Side-chain replacements in a minibinder against a GFA family protein

This site on a GFA family protein from Myxococcia asks a binder to meet two kinds of chemistry at once. Aromatic, methionine and proline side chains offer nonpolar surface, while nearby serines, charged groups and exposed backbone need polar partners in exchange for the water they lose.

Target sequence: MTMLSGGCLCGGIRYALHAPIEGMDHCHCSMCRKAHGAAFATYGRVARSGHQLDDDEGLLERYRSSDAVTRSFCRRCGANLLFEHAAMPDAVFVPIGSLDGDPGLRPEAHIFVGSKAVWYDLQDALPRHDAYPPGLAD

Starting minibinder, 67 residues: GEPLEYDPNNPEAEKEDMAFLQYFIEQGYYWPGADEEDRKELKEMLESGASAAELFAFIRERYEARQ

Co-folded model of the target and the binder:
Amino acid sequence: MTMLSGGCLCGGIRYALHAPIEGMDHCHCSMCRKAHGAAFATYGRVARSGHQLDDDEGLLERYRSSDAVTRSFCRRCGANLLFEHAAMPDAVFVPIGSLDGDPGLRPEAHIFVGSKAVWYDLQDALPRHDAYPPGLAD
Amino acid sequence: GEPLEYDPNNPEAEKEDMAFLQYFIEQGYYWPGADEEDRKELKEMLESGASAAELFAFIRERYEARQ
């Protein structure tokens, strides 16, 4: 597994991933669309213990967007850097677009397409789920 | 600044939060360190109609207590 790095638009916040990205999905939920101003956001899940964030300038801002979700972004440039969901407290979700380079993975599905923007049409052959994909291991 | 609080009258966000939780429970997935009593209590809270705020506060509290 290759260590990955990324950061915000202005460079004031940097991060490194010391654990593998455990999946990558295009999320069409209402909060993701509003948070990113986009048709969807592409996230990867990473163990919290493997996520190292460096913010020497104190630019990280946190917004609790719902009962379950807190979103962290750079207050100087606005870039979203991660979100945390209370149902998975040992993980963080990283916007893949904030990585410096190619993570080596590709998106596996579109999730929350029940909340998809009506002005955006999906054109790829990836699986589409109204909420989440079937099948965590038993 | 200080963390901003979300609008508690956002039913779309609440539905999205609950879909996430329900999906993981249906798959038998719980936070690391959750024991049998934690899982039972969470299911009982869901069945009794506990609010999203109560459910996610419970999960945070139990996870933090085991770290």
């Amino acid at each position: 597994m290759t260590m990955l790095s990324g950061g915000c638009l202005c460079g004031g916040i940097r991060y490194a991933l010391h654990a593998p990205i455990e999946g990558m999905d295009h999320c069409h939920c209402s909060m993701c669309r509003k948070a990113h101003g986009a048709a969807f956001a592409t996230y990867g899940r990473v163990a919290r213990s493997g996520h190292q964030l460096d913010d020497d300038e104190g630019l990280l801002e946190r917004y609790r967007s719902s009962d379950a979700v807190t979103r962290s972004f750079c207050r100087r440039c606005g870039a979203n850097l991660l979100f945390e969901h209370a149902a998975m407290p040992d993980a963080v979700f990283v916007p893949i677009g904030s990585l410096d380079g190619d993570p080596g993975l590709r998106p596996e599905a579109h999730i929350f397409v029940g909340s998809k923007a009506v002005w955006y049409d999906l054109q790829d052959a990836l699986p589409r789920h109204d909420a989440y994909p079937p099948g965590l291991a038993d | 600044g200080e963390p901003l609080e979300y609008d508690p009258n956002n039913p779309e966000a609440e539905k999205e939060d609950m879909a996430f939780l329900q999906y993981f429970i249906e798959q038998g997935y719980y936070w690391p360190g959750a024991d049998e009593e934690d899982r039972k209590e969470l299911k009982e809270m869901l069945e009794s109609g506990a609010s999203a705020a109560e459910l996610f506060a419970f999960i945070r509290e139990r996870y933090e207590a085991r770290q």

Every structure and outcome here reflects how a prediction model sees the interface, and none comes from an experiment. Each round modifies the parent, the best design so far, and its replacements are dropped unless described as kept. Replacements always refer to the binder.

Round 1. L4R, Y6Q and Y23S alter the N-terminal loop and helix 1. Leu4 grazes target residues 62–64, Tyr6 rests on target Ser65, and Tyr23 lies against target Tyr132 and Pro133. Predicted affinity rises, and all three are kept. Arg4 has no steady partner, Gln6 meets target Tyr63, and Ser23 preserves the tyrosine's hydrogen bond to the target Pro133 backbone, suggesting that a ring is unnecessary there.

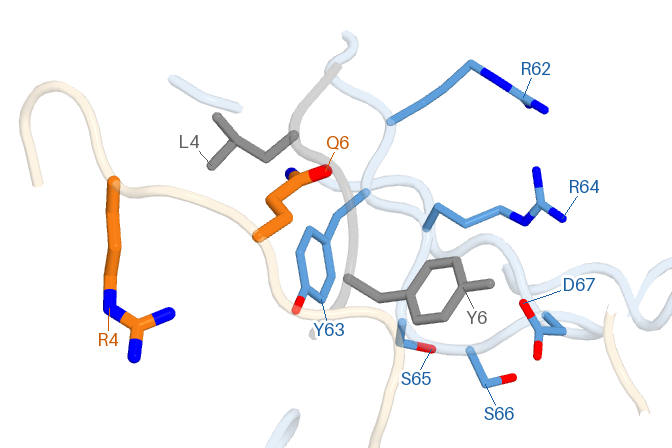
Y6Q and L4R beside target residues Arg62 to Asp67, with old side chains gray, new ones orange and target residues blue. Dashes in these pictures mark polar contacts in a single prediction; a bond that most other predictions lack is treated as absent in the text.

Round 2. F20H, F56L and R60E span helices 1 and 3. Phe20 sits among target His85, Ala87, Met88, Phe112 and Tyr132; Phe56 covers target Asp67, Ala68, His85 and Ala86; Arg60 hydrogen-bonds to the target Asp67 backbone. Predicted affinity falls sharply. His20 bonds to target His85 but leaves Ala87 and Met88, Leu56 loses target His85, and Glu60 disengages. Lost packing and the missing backbone bond may both contribute.

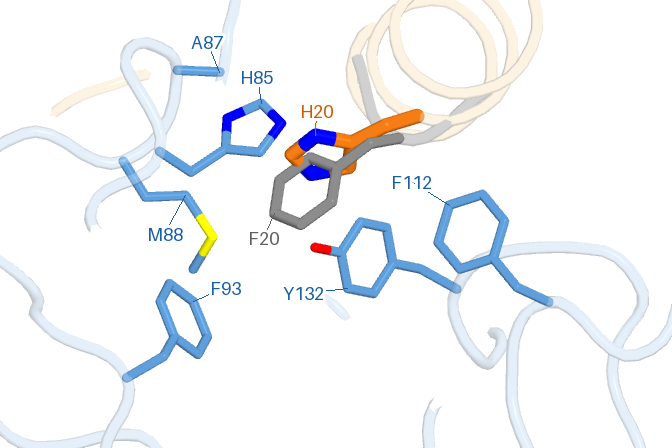
F20H among target His85, Met88, Phe112 and Tyr132.

Round 3. A19Y, W31L and R60Q replace an alanine skimming target Phe112, a loop tryptophan on target Pro89, and the arginine bonded to target Asp67. The set is predicted to weaken binding greatly. No reliable pose emerges, so crowding at position 19 and loss of the arginine's bond remain conjectures.

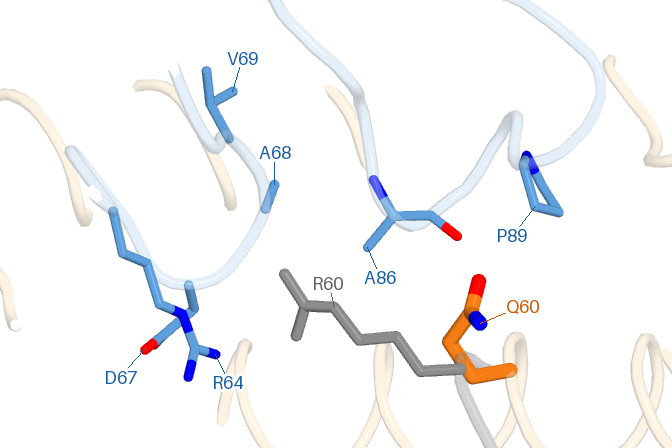
R60Q near target Arg64, Asp67 and Ala86.

Round 4. S23Y, F24Y and Y63R change the serine bonded to target Pro133, a phenylalanine against target Ala87, Met88 and Pro133, and a helix 3 tyrosine on target Pro89. Predicted affinity falls steeply, and the binder cannot be placed with confidence. Since the starting design accommodates Tyr23, the other two replacements are likelier causes.

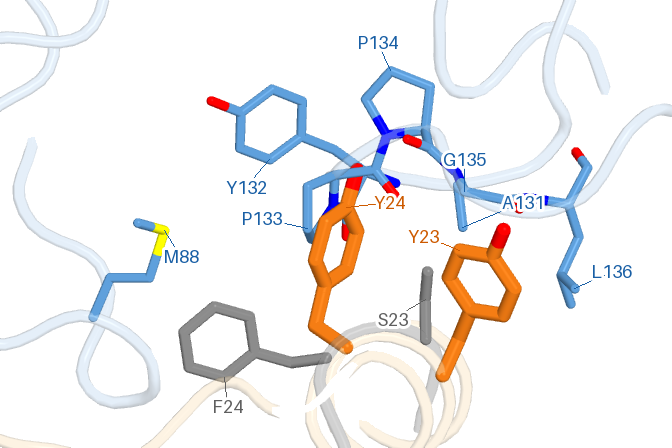
S23Y and F24Y, laid onto the parent's pose, near target Met88, Tyr132 and Pro133.

Round 5. K15R changes a helix 1 lysine with no steady partner, and W31F shrinks the ring on target Pro89. The pair is predicted to strengthen binding and is kept. Arg15 remains unengaged and Phe31 only brushes target Ala87. The benefit may be indirect: binder Glu12 gains a salt bridge to target Arg33, and binder Asp17 bonds to the target Asp67 backbone, despite their like charges.

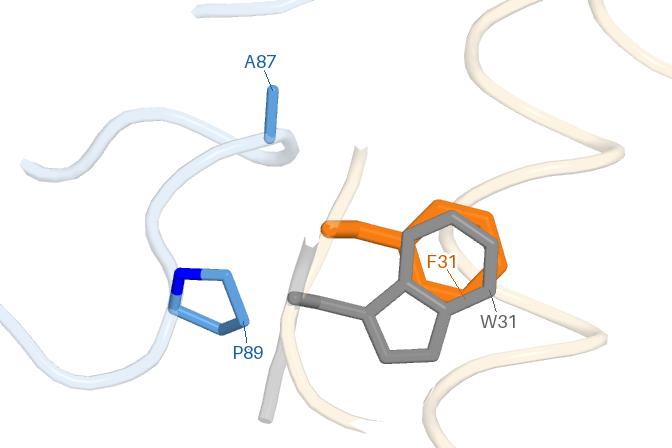
W31F beside target Ala87 and Pro89.

Round 6. Q6N, E12D and E16A shorten three side chains. Gln6 grazes target Tyr63 and Arg64, Glu12 pairs with target Arg33, and Glu16 hydrogen-bonds from helix 1 to target Ser30 and Ser115. A large fall in predicted affinity follows, with no dependable pose. Alanine cannot make the carboxylate's hydrogen bonds, a plausible cause that this round does not isolate.

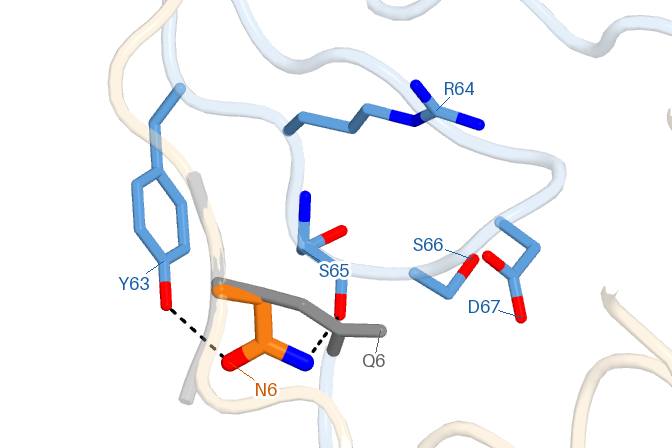
Q6N beside target residues Tyr63 to Asp67.

Round 7. E16W and Y30I replace that same serine-binding glutamate and a loop tyrosine in slight contact with target Ala87. Binding is predicted to weaken markedly. The pose is uncertain, but a bulky indole probably cannot stand in for a carboxylate that accepts several hydrogen bonds.

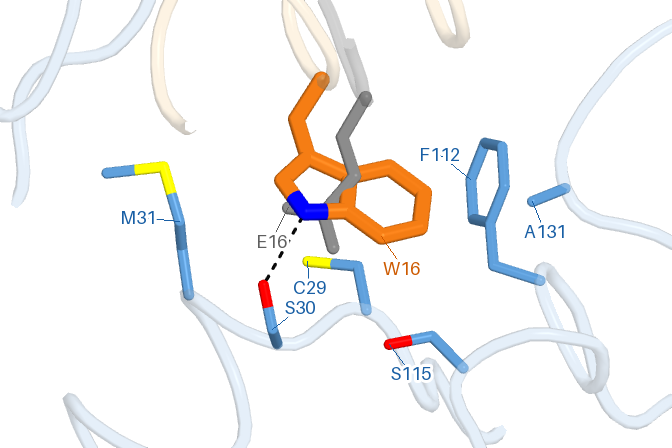
E16W near target Cys29, Ser30, Phe112 and Ser115.

Round 8. E12G and A13M lie early in helix 1, where Glu12 meets target Ser30 and Arg33 and Ala13 touches target Met31. Predicted affinity falls far below the parent's. Met13 retains the alanine's contact, whereas Gly12 loses the salt bridge and may also loosen the helix.

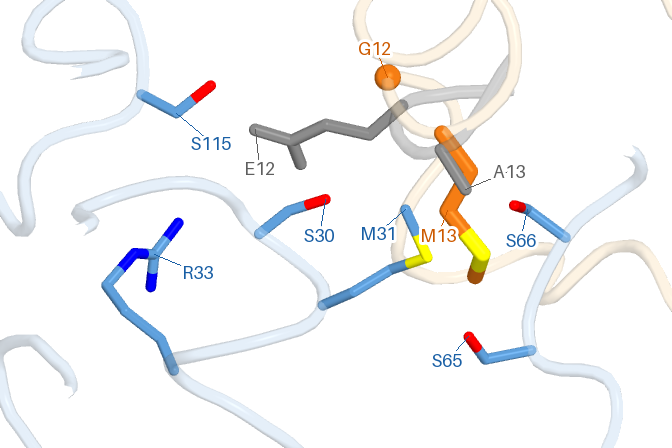
A13M and E12G near target Ser30, Met31 and Arg33.

Round 9. R4K and F56L come next. In this parent, Arg4 pairs with target Glu61 and makes backbone bonds to target Arg62 and Arg64, while Phe56 covers target Asp67, Ala68 and His85. Predicted affinity falls. Lys4 preserves the arginine's interactions, but Leu56 again loses target His85, suggesting that the aromatic ring fits this patch better.

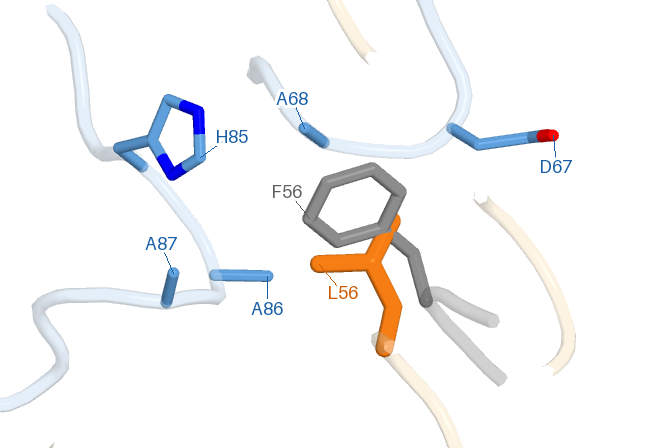
F56L beside target Asp67, Ala68 and His85.

Round 10. R15E reverses a charge with no steady partner, and R60K replaces the arginine touching target Asp67 and Ala86. Together they are predicted to weaken binding substantially. Neither new residue engages the target, and binder Glu12 loses its salt bridge. Positive charge alone may be insufficient at position 60, since lysine lacks arginine's reach and broad hydrogen-bonding group.

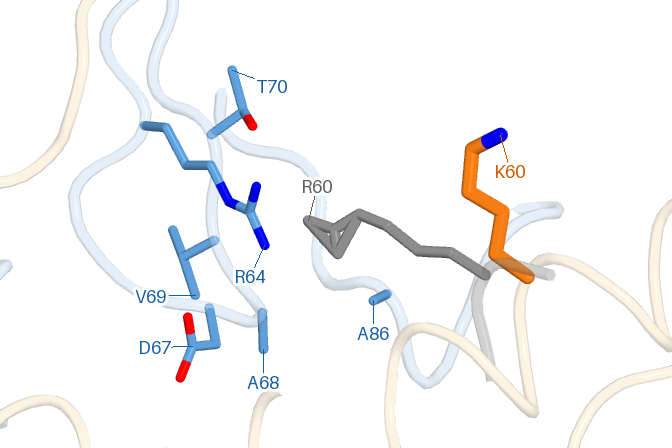
R60K near target Arg64, Asp67 and Ala86.

Round 11. E16W, F20N and P32N replace the glutamate bonded to target Ser30 and Ser115, the ring among target His85, Met88, Phe112 and Tyr132, and a loop proline on target Pro89 and Asp90. Predicted affinity falls heavily, leaving no trustworthy pose. Polar and nonpolar anchors are probably lost together.

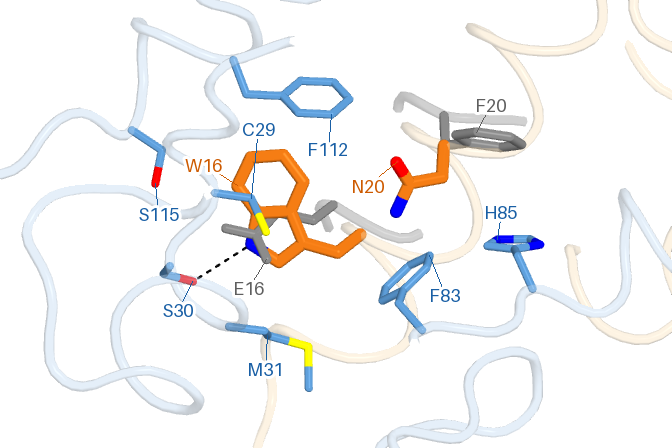
E16W and F20N near target Ser30, His85, Phe112 and Ser115.

Round 12. E26A in helix 1 and L55N in helix 3 change residues without lasting target contacts. Predicted affinity rises, and both are kept. Neither new side chain engages the target, although binder Gln6 gains a hydrogen bond to the target Ser66 backbone. Contacts at the replaced positions do not explain the gain.

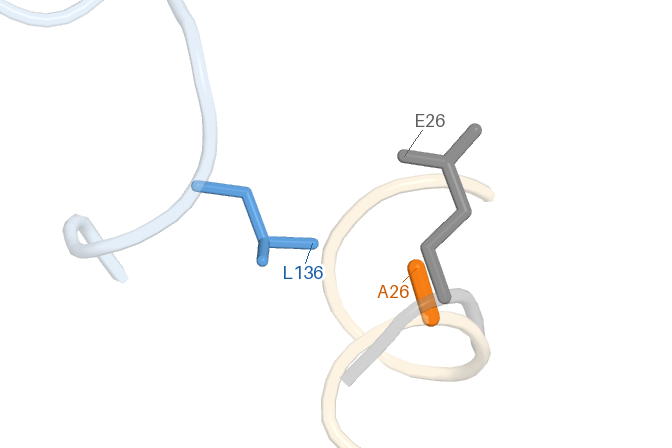
E26A with target Leu136.

Round 13. A13S and F24E put polar groups where Ala13 meets target Met31 and Phe24 meets target Ala87, Met88 and Pro133. The result is a steep fall in predicted affinity. Ser13 holds its contact, but Glu24 only skims target Met88 and Tyr132, probably because a carboxylate is costly to bury against nonpolar surface.

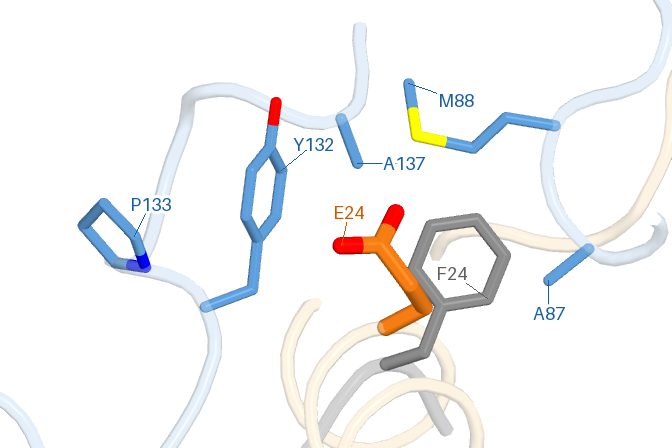
F24E near target Ala87, Met88, Tyr132 and Pro133.

Round 14. Q6M and R60F make two polar positions hydrophobic. Gln6 bonds to the target backbone at Arg64 and Ser66, and Arg60 does so at Asp67. The pair is predicted to weaken binding greatly. Met6 touches target Arg64 and Ser66 without those bonds, and Phe60 finds no stable partner. Nonpolar bulk seems a poor substitute for hydrogen bonding here.

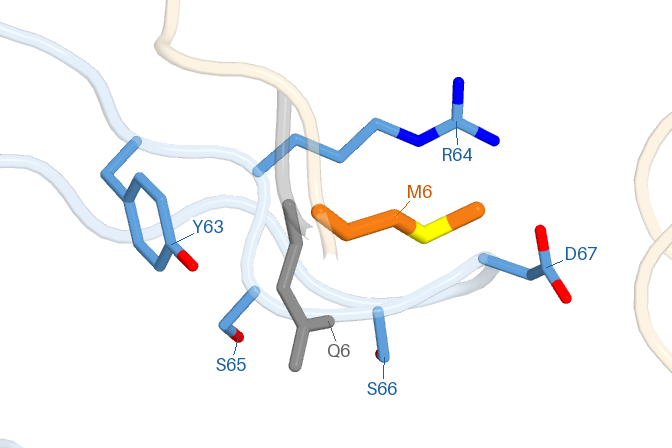
Q6M beside target Arg64, Ser65 and Ser66.

Round 15. Q27R, P32R and A52E add charges. Gln27 bonds to the target Pro133 backbone, Pro32 rests on target Pro89 and Asp90, and Ala52 touches target Asp67. Predicted affinity falls sharply. Arg27 trades the bond for contact with target Pro134, Arg32 gains a backbone bond to target Asp90 but leaves Pro89, and Glu52 sits against target Asp67, where repulsion is likely.

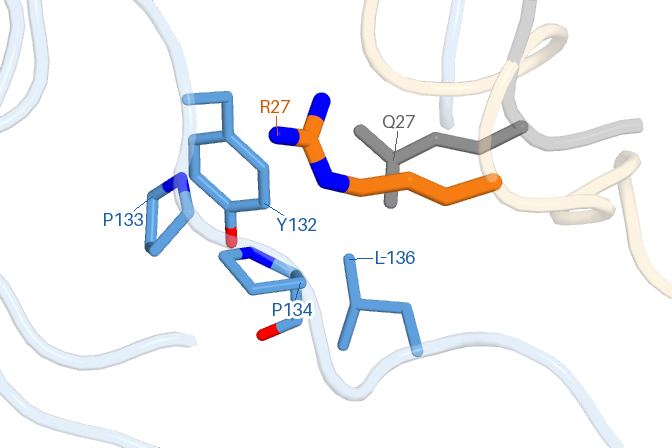
Q27R near target Pro133, Pro134 and Leu136.

Round 16. D17E, F20W and Y63N affect both contacting helices. Asp17 bonds to target Ser66 and the Asp67 and Ala68 backbone, Phe20 nestles against target Met88 and its neighbours, and binder Tyr63 meets target Pro89 and Asp90. Binding is predicted to weaken severely. Glu17 bonds to target Ser66 and His85, Trp20 reaches target Phe83 and Phe93 but leaves Met88, and Asn63 bonds to the target Ala86 backbone. The new contacts apparently fail to repay those displaced.

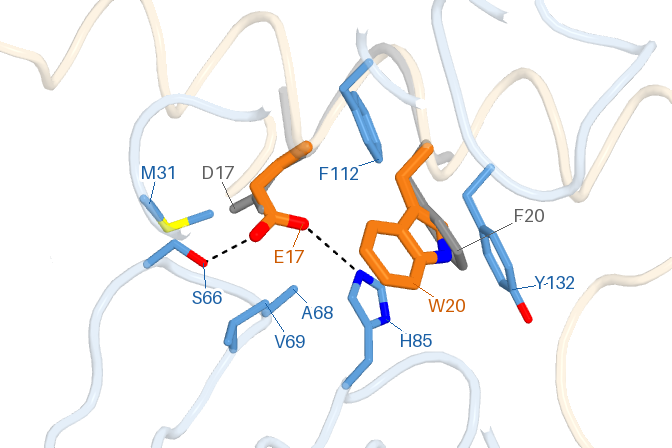
F20W and D17E near target Ser66, Ala68, His85 and Tyr132.

Round 17. A19F, A26Y and Q27V all lie in helix 1. Ala19 brushes target Phe112 and Ala131, Ala26 has no steady partner, and Gln27 bonds to target Pro133. Predicted affinity falls a long way, and the pose is unresolved. As in round 3, a ring at position 19 may crowd the interface.

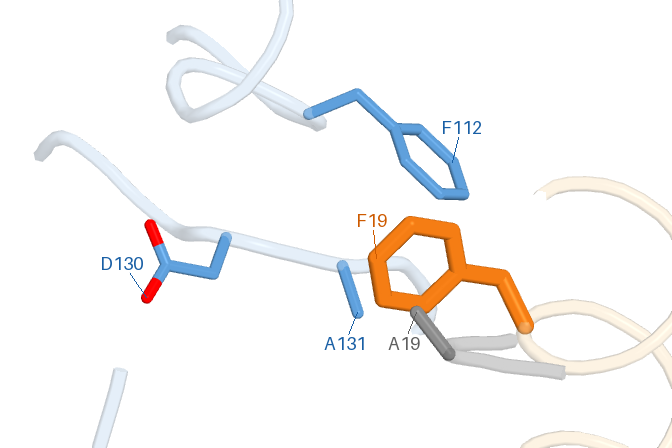
A19F, laid onto the parent's pose, near target Phe112, Asp130 and Ala131.

Round 18. F20Y, F24H and R60F replace both rings on target Ala87, Met88 and Pro133, along with the arginine bonded to target Asp67. This combination is predicted to weaken binding greatly. Without a reliable pose the reason is uncertain, but more polar rings may suit this patch poorly.

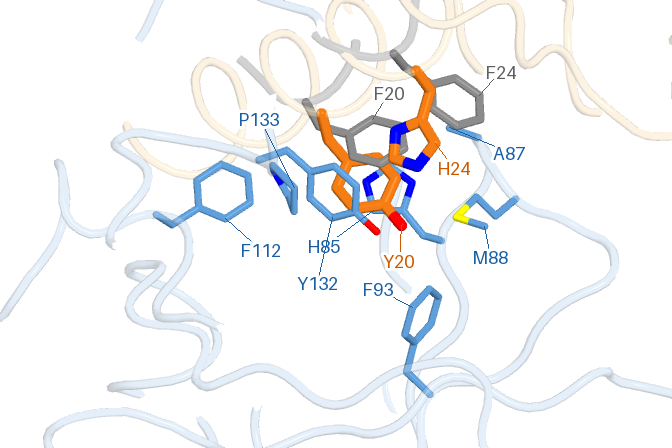
F20Y and F24H among target His85, Met88, Tyr132 and Pro133.

Round 19. F20N and S23L replace the ring spanning target His85, Met88 and Tyr132 and the serine bonded to target Pro133. Predicted affinity falls steeply, and no convincing pose remains. Asparagine probably covers too little nonpolar surface, while leucine's side chain cannot hydrogen-bond.

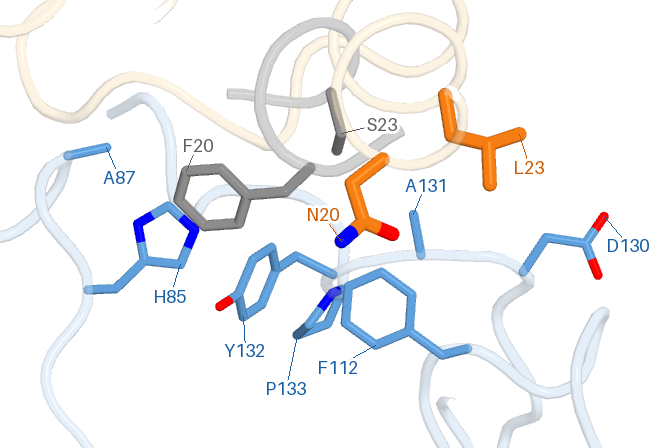
F20N and S23L near target His85, Phe112, Tyr132 and Pro133.

The best design comes from round 12 and carries L4R, Y6Q, K15R, Y23S, E26A, W31F and L55N. Its interface is modelled with confidence, and its predicted affinity is far above that of the starting design.

Final sequence: GEPREQDPNNPEAEREDMAFLQSFIAQGYYFPGADEEDRKELKEMLESGASAAENFAFIRERYEARQ

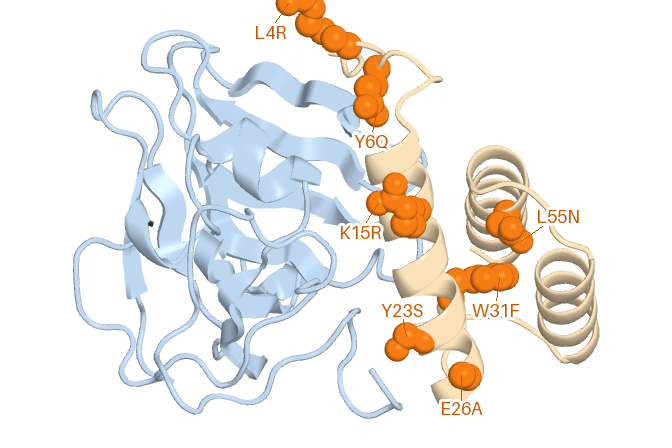
The final complex, with the target pale blue, the binder pale orange and side chains that differ from the start as orange spheres.

Because every round combines replacements, preferences at single positions are inferences. The predictions favor a helix 1 that presents Phe20 and Phe24 to the target patch around Met88 and Pro133, with polar anchors on either side. On one side, binder Glu12 pairs with target Arg33, Glu16 with target Ser30 and Ser115, and Asp17 with target residues 66–68. On the other, binder Ser23 and Gln27 bond to the target Pro133 backbone.

In helix 3, the predictions favor an aromatic Phe56 against target His85 and Arg60 reaching the target Asp67 backbone. Binder Pro32 and Tyr63 cover target Pro89 and Asp90, while binder residues 4 and 6 pair through their backbones with the target strand at Arg62 and Arg64. The predictions disfavor polar or larger replacements for Phe20 and Phe24, rings at position 19, loss of the Glu12 or Glu16 carboxylate, an acid at position 52, and every tested substitute for Arg60.